# Reshaping a minibinder against ferrous iron transport protein A

The target was ferrous iron transport protein A from the TACK group, possibly a single domain of it: MEAVSLDSVREGARVTVLQINGDGWVRRLYQMGVLPGSKLEVVFNRGFGPLIVRVGDTEISIGRGIARKILVRVDES

The starting design was an 85-residue minibinder: QNFEEFPDDFIIPIKNIKPEKEEDEYLVLIEEMKIFLKLIEEYYKYYLEKFEEKGISKKELNMMYYFFKSIGEKQLEELKKKLNQ

Predicted structure:
Amino acid sequence: MEAVSLDSVREGARVTVLQINGDGWVRRLYQMGVLPGSKLEVVFNRGFGPLIVRVGDTEISIGRGIARKILVRVDES
Amino acid sequence: QNFEEFPDDFIIPIKNIKPEKEEDEYLVLIEEMKIFLKLIEEYYKYYLEKFEEKGISKKELNMMYYFFKSIGEKQLEELKKKLNQ
Repeated sequence: MEAVSLDSVREGARVTVLQINGDGWVRRLYQMGVLPGSKLEVVFNRGFGPLIVRVGDTEISIGRGIARKILVRVDES
Repeated sequence: QNFEEFPDDFIIPIKNIKPEKEEDEYLVLIEEMKIFLKLIEEYYKYYLEKFEEKGISKKELNMMYYFFKSIGEKQLEELKKKLNQ
């Protein structure tokens, strides 16, 4: 079982959201289509600074504090 | 000193945003993008003081900054165009 936080996922990887450990901002994620079971692609991650992920046809910039609280499984490409 | 860790808890849609037709929704997105641009500026200021300590080259920092700044400015302009149509 390879569950990791989203902020640790390399650029180009596709992931499936397992769990979101948060408050306050979780509703925004759901409204953008980011919820358990969602498929994301990591578009930008340099190990520092915000991430960019793609969900469907939308790209979202996510701060690292939030990304740390999103548990994902890296999918086979 | 007030930036022991940069506060980076934000979520901002930056591409292929389709507001559902309300003018006040465009206004909200415009304000969110202004906030995003301010956050990118504060991020840059923070890392200018910390980049060597964090193992980041100044070149990498500048490239990341201009990348996000360009995205935010383009999206802001597109949102303003949609609001004025």

The binder laid a short strand alongside the target's E59–I62 strand, with backbone hydrogen bonds to target E59, S61 and the adjoining G63. On one side lay target W25, R28, L29 and M32. On the other, the binder's helices covered a nonpolar patch formed by target F44, I52 and the F48–G49–P50 loop. All structures and outcomes here were computed rather than measured, so every effect on binding is a prediction.

## Step 1: F10D and I14D

Both changes touched the paired segment, where binder F10 rested on target P50, S61 and G63, and binder I14 on target I52 and E59–S61. Predicted affinity was far lower than for the start, and no reliable pose emerged. Burying carboxylates along the strand pairing was probably costly, though either change could be responsible.

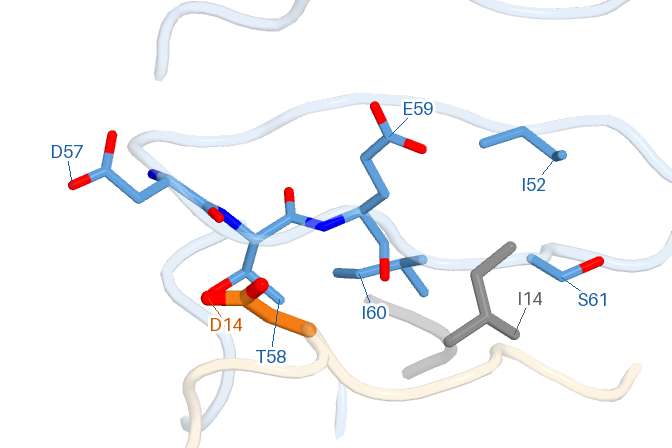
I14D laid onto the earlier pose, with the old side chain gray, the new one orange, and target I52 and D57–S61 blue. Each close-up shows one of several predicted models, with close polar atoms joined by dashes; a bond that most other predictions lack is treated as absent in the text.

## Step 2: E32H and F67A

Binder E32 formed a salt bridge with target R28, while binder F67 lay against target F44 and I52. The variant was inferior by the score and could not be placed with confidence. Removing a charge partner and an aromatic cover together plausibly weakened both flanks of the site.

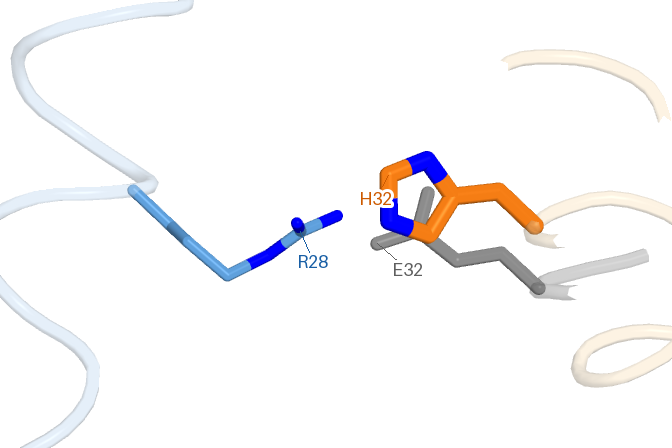
E32H near target R28, overlaid on the earlier pose.

## Step 3: E60R and F68L

In the binder's second helix, E60 grazed target F48, and F68 sat among target F44, P50 and I52. Predicted affinity was about unchanged, so the start was kept. The arginine hydrogen-bonded to the backbone of target R46, the leucine no longer reached target I52, and some packing elsewhere disappeared. Gains and losses may have cancelled.

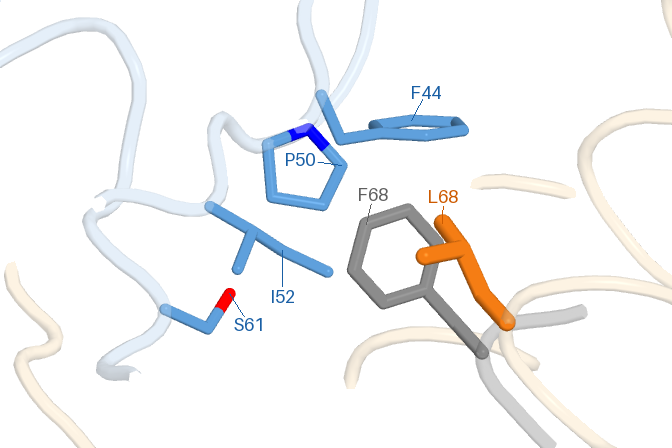
F68L beside target F44, P50, I52 and S61.

## Step 4: E32H and Y43W

Histidine again replaced the partner of target R28, while tryptophan replaced binder Y43, which lay on the target's F48–P50 loop and hydrogen-bonded to its G49 backbone. The pair was expected to reduce affinity greatly, and the model found no dependable pose. The missing negative charge, the larger ring or both could have been the cause.

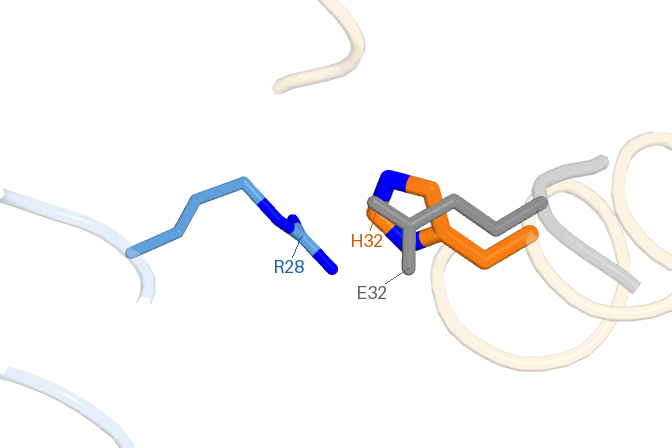
E32H and target R28, with the variant placed on the earlier pose.

## Step 5: I40L and I56Q

Binder I40 only brushed target P50, whereas binder I56 leaned on target F48. Predicted affinity was lower. Neither new residue held a steady contact, and binder Y43 also came off target F48, among other losses. Polar glutamine was probably a poor neighbour for that ring, although the leucine may have contributed.

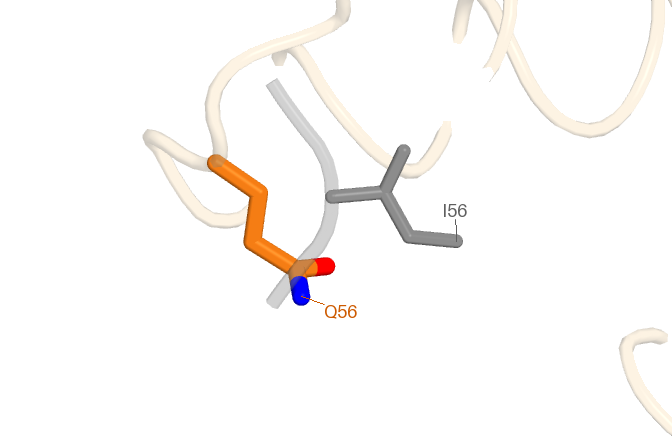
I56Q, with the old binder laid onto the new pose and no target residue close enough to draw.

## Step 6: F10E and I40Q

These changes replaced the binder ring lying on target P50, S61 and G63, and the isoleucine at the fringe of that same proline. The result was inferior to the start by the score. Binder E10 kept the backbone bond to target G63 but lost the packing, and Q40 remained marginal. A charge or an amide may be unwelcome so near the nonpolar patch.

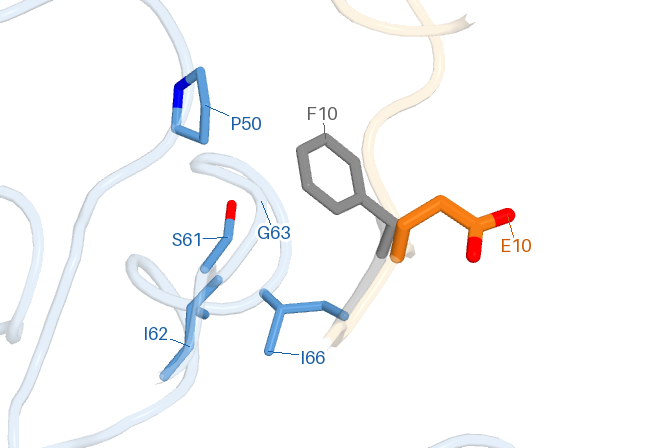
F10E beside target P50, S61–G63 and I66.

## Step 7: F10S and E32D

Here serine replaced the same ring, and the binder's acidic partner for target R28 was shortened. Predicted affinity stayed about level, and the start remained the best design so far. Binder S10 retained the backbone bond and D32 the salt bridge, though a few contacts elsewhere lapsed. The ring thus looked dispensable in this pairing, suggesting that its loss alone did not explain step 6.

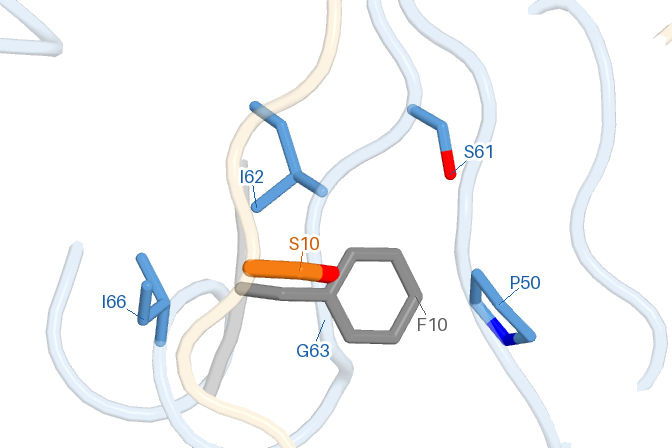
F10S beside target P50, S61–G63 and I66.

## Step 8: I71W

Binder I71, in the second helix, made only glancing contact with target I52. This single change was expected to reduce affinity, and it left the pose uncertain. There may have been too little room for an indole beside the target's strands.

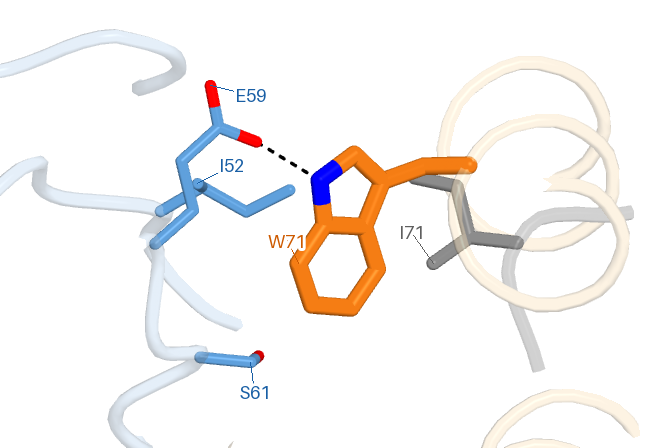
I71W near target I52, E59 and S61.

## Step 9: F68K

Lysine replaced the binder ring nestled among target F44, P50 and I52. Predicted affinity was far lower, with no trustworthy pose. Since leucine had been tolerated here in step 3, the likely problem was a charge buried in a hydrophobic patch without a partner.

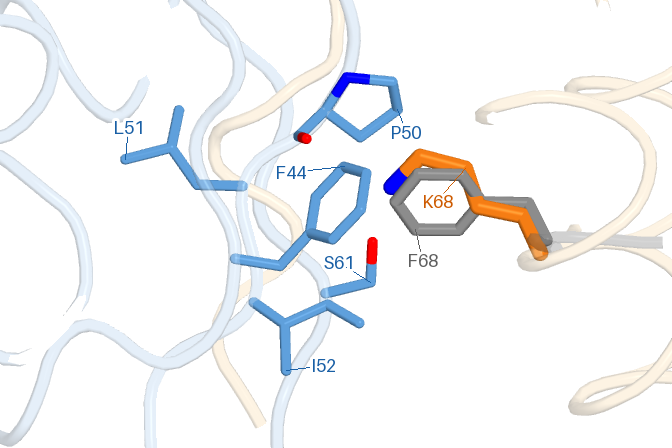
F68K overlaid on the earlier pose, with target F44, P50–I52 and S61.

## Step 10: I17Y

Binder I17, in the loop after the strand, had no persistent contact with the target. The change was expected to enhance affinity, and the variant became the best design so far. The tyrosine settled against target M32 and T58. Its longer side chain apparently reached surface that isoleucine could not, extending the interface beyond the strand.

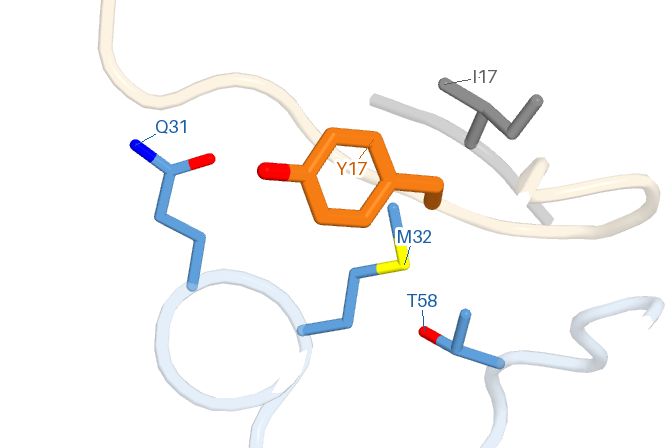
I17Y with target Q31, M32 and T58.

## Step 11: E73K and K80E

On the Y17 design, two charges in the binder's second helix were reversed, neither in steady contact with the target. The score was essentially level, and the changes were not kept. The new side chains did not engage the target either, which probably explains the indifference.

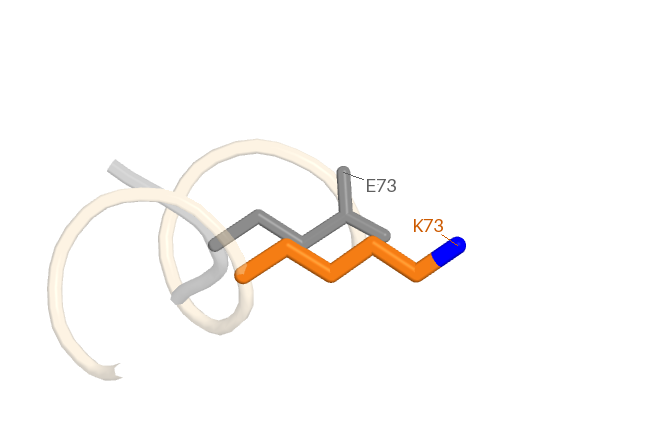
E73K, with no target residue near enough to show.

## Step 12: I11A and M64Q

Binder I11 touched target W25, L29, M32 and I66, and its backbone hydrogen-bonded to target R28. Binder M64 lay on target F44 and F48. The variant was superior by the score, and both changes were carried forward with Y17. The alanine touched only target W25, while the glutamine kept both aromatic neighbours. These thinner contacts do not explain the gain, and neither change was tested alone.

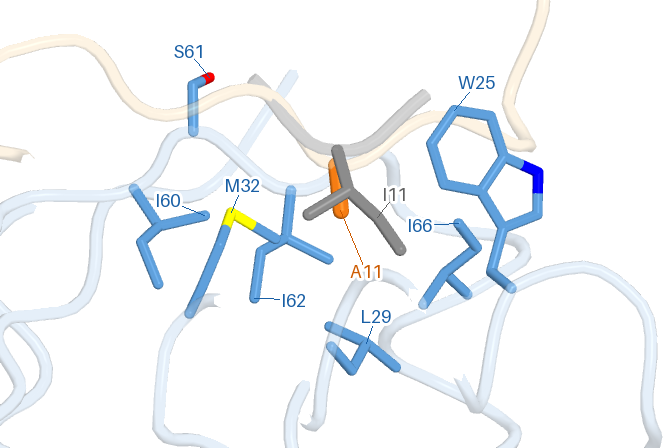
I11A among target W25, L29, M32, I60–I62 and I66.

## Step 13: F10Y and F67W

Two binder rings were enlarged: F10, by now against target W25, P50 and S61–G63, and F67, against target F44 and I52. Predicted affinity was lower than for the best design so far. Both new rings kept those neighbours, and the tyrosine added a hydrogen bond to target S61, so the contacts offer no clear reason. Crowding or the cost of burying polar ring groups is possible.

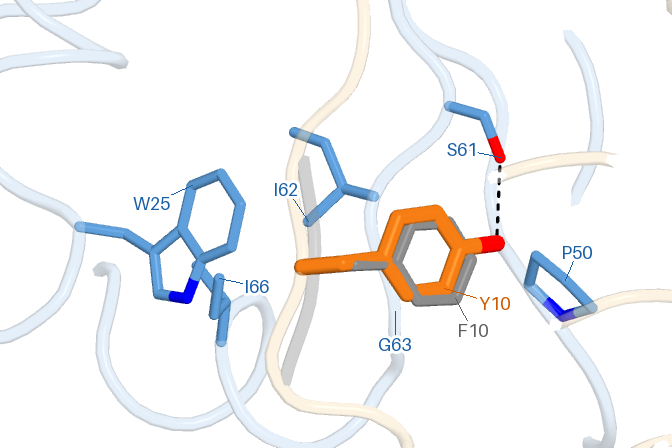
F10Y with target W25, P50, S61–G63 and I66.

## Step 14: E32F and F68L

Binder E32 still paired with target R28, and binder F68 still met target F44, P50 and I52. Replacing both proved inferior by the score. The salt bridge vanished, and neither L68 nor F67 of the binder reached target I52. Because F68L had been tolerated earlier, the lost bridge is the likelier cause, though the background and accompanying change differed.

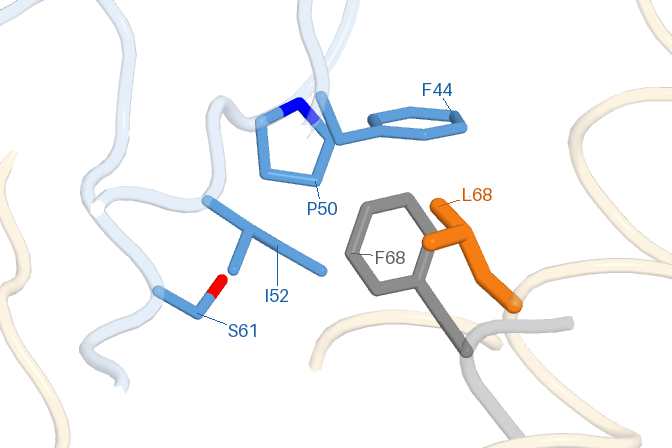
F68L against target F44, P50, I52 and S61.

## Step 15: E42N and Y43W

Binder E42 had no lasting target contact, while its neighbour Y43 covered target F48, G49 and P50. Predicted affinity was higher, and both changes joined the best design so far. The tryptophan covered the same loop, and the asparagine stayed unengaged. Elsewhere, binder A11 reached target L29, binder L61 met target F48, and binder Y17 hydrogen-bonded to target R28.

The broader ring may have seated the binder better, but a contribution from E42N cannot be excluded. In hindsight, this casts suspicion on E32H in step 4.

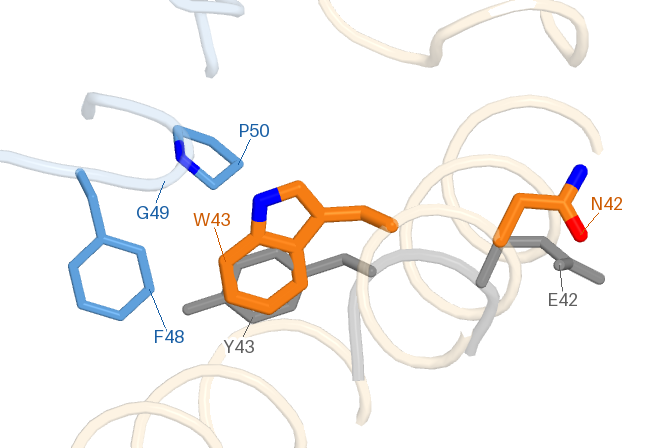
Y43W and E42N with target F48, G49 and P50.

## Step 16: A11L and I56F

Bulk was added at binder A11, which touched target L29, and at binder I56, which touched target F48. The variant was far inferior by the score and was dropped. The leucine reached target R28, L29, M32 and I60, and the phenylalanine stayed on target F48. However, binder Y17 lost hydrogen bonds to target R28 and Q31, and binder D8 lost its backbone bond to target G65. Either larger side chain may have pushed the binder out of alignment.

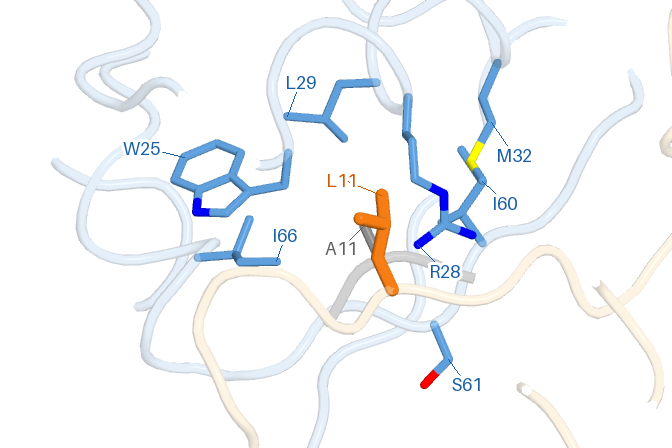
A11L among target W25, R28, L29, M32, I60, S61 and I66.

## The final design

The best design overall came from step 15 and carried A11, Y17, N42, W43 and Q64: QNFEEFPDDFAIPIKNYKPEKEEDEYLVLIEEMKIFLKLIENWYKYYLEKFEEKGISKKELNMQYYFFKSIGEKQLEELKKKLNQ

Its predicted affinity was far higher than the start's, and its interface was modelled with confidence.

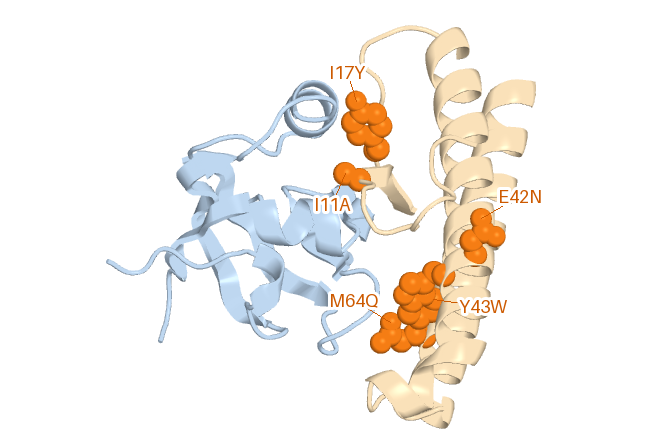
The final complex, with the target pale blue, the binder pale orange, and side chains that differ from the start as orange spheres.

## What this target wants from a binder

The predictions favored a binder segment, positions 10–15, paired through its backbone with target E59, S61 and G63, with nonpolar I14 lying on target I52. Just beyond it, binder Y17 against target M32 and T58 was the only gain traced to a single change. Alanine served at binder position 11, and phenylalanine or serine at 10.

Over the target's F44, F48, P50 and I52, the favored binder surface was largely hydrophobic: W43, I56, F67 and F68, with neutral Q64 alongside. Opposite target R28, the predictions favored an acid at binder position 32. Every variant lacking one fared worse, although each carried a second change.

They disfavored lysine at binder position 68 and tryptophan at 71. With less certainty, because the changes came in pairs, they also disfavored acids at 10 and 14, glutamine at 56, and extra bulk at 10, 11, 56 and 67. Additional packing did not reliably raise predicted affinity, particularly when hydrogen bonds were lost along with it.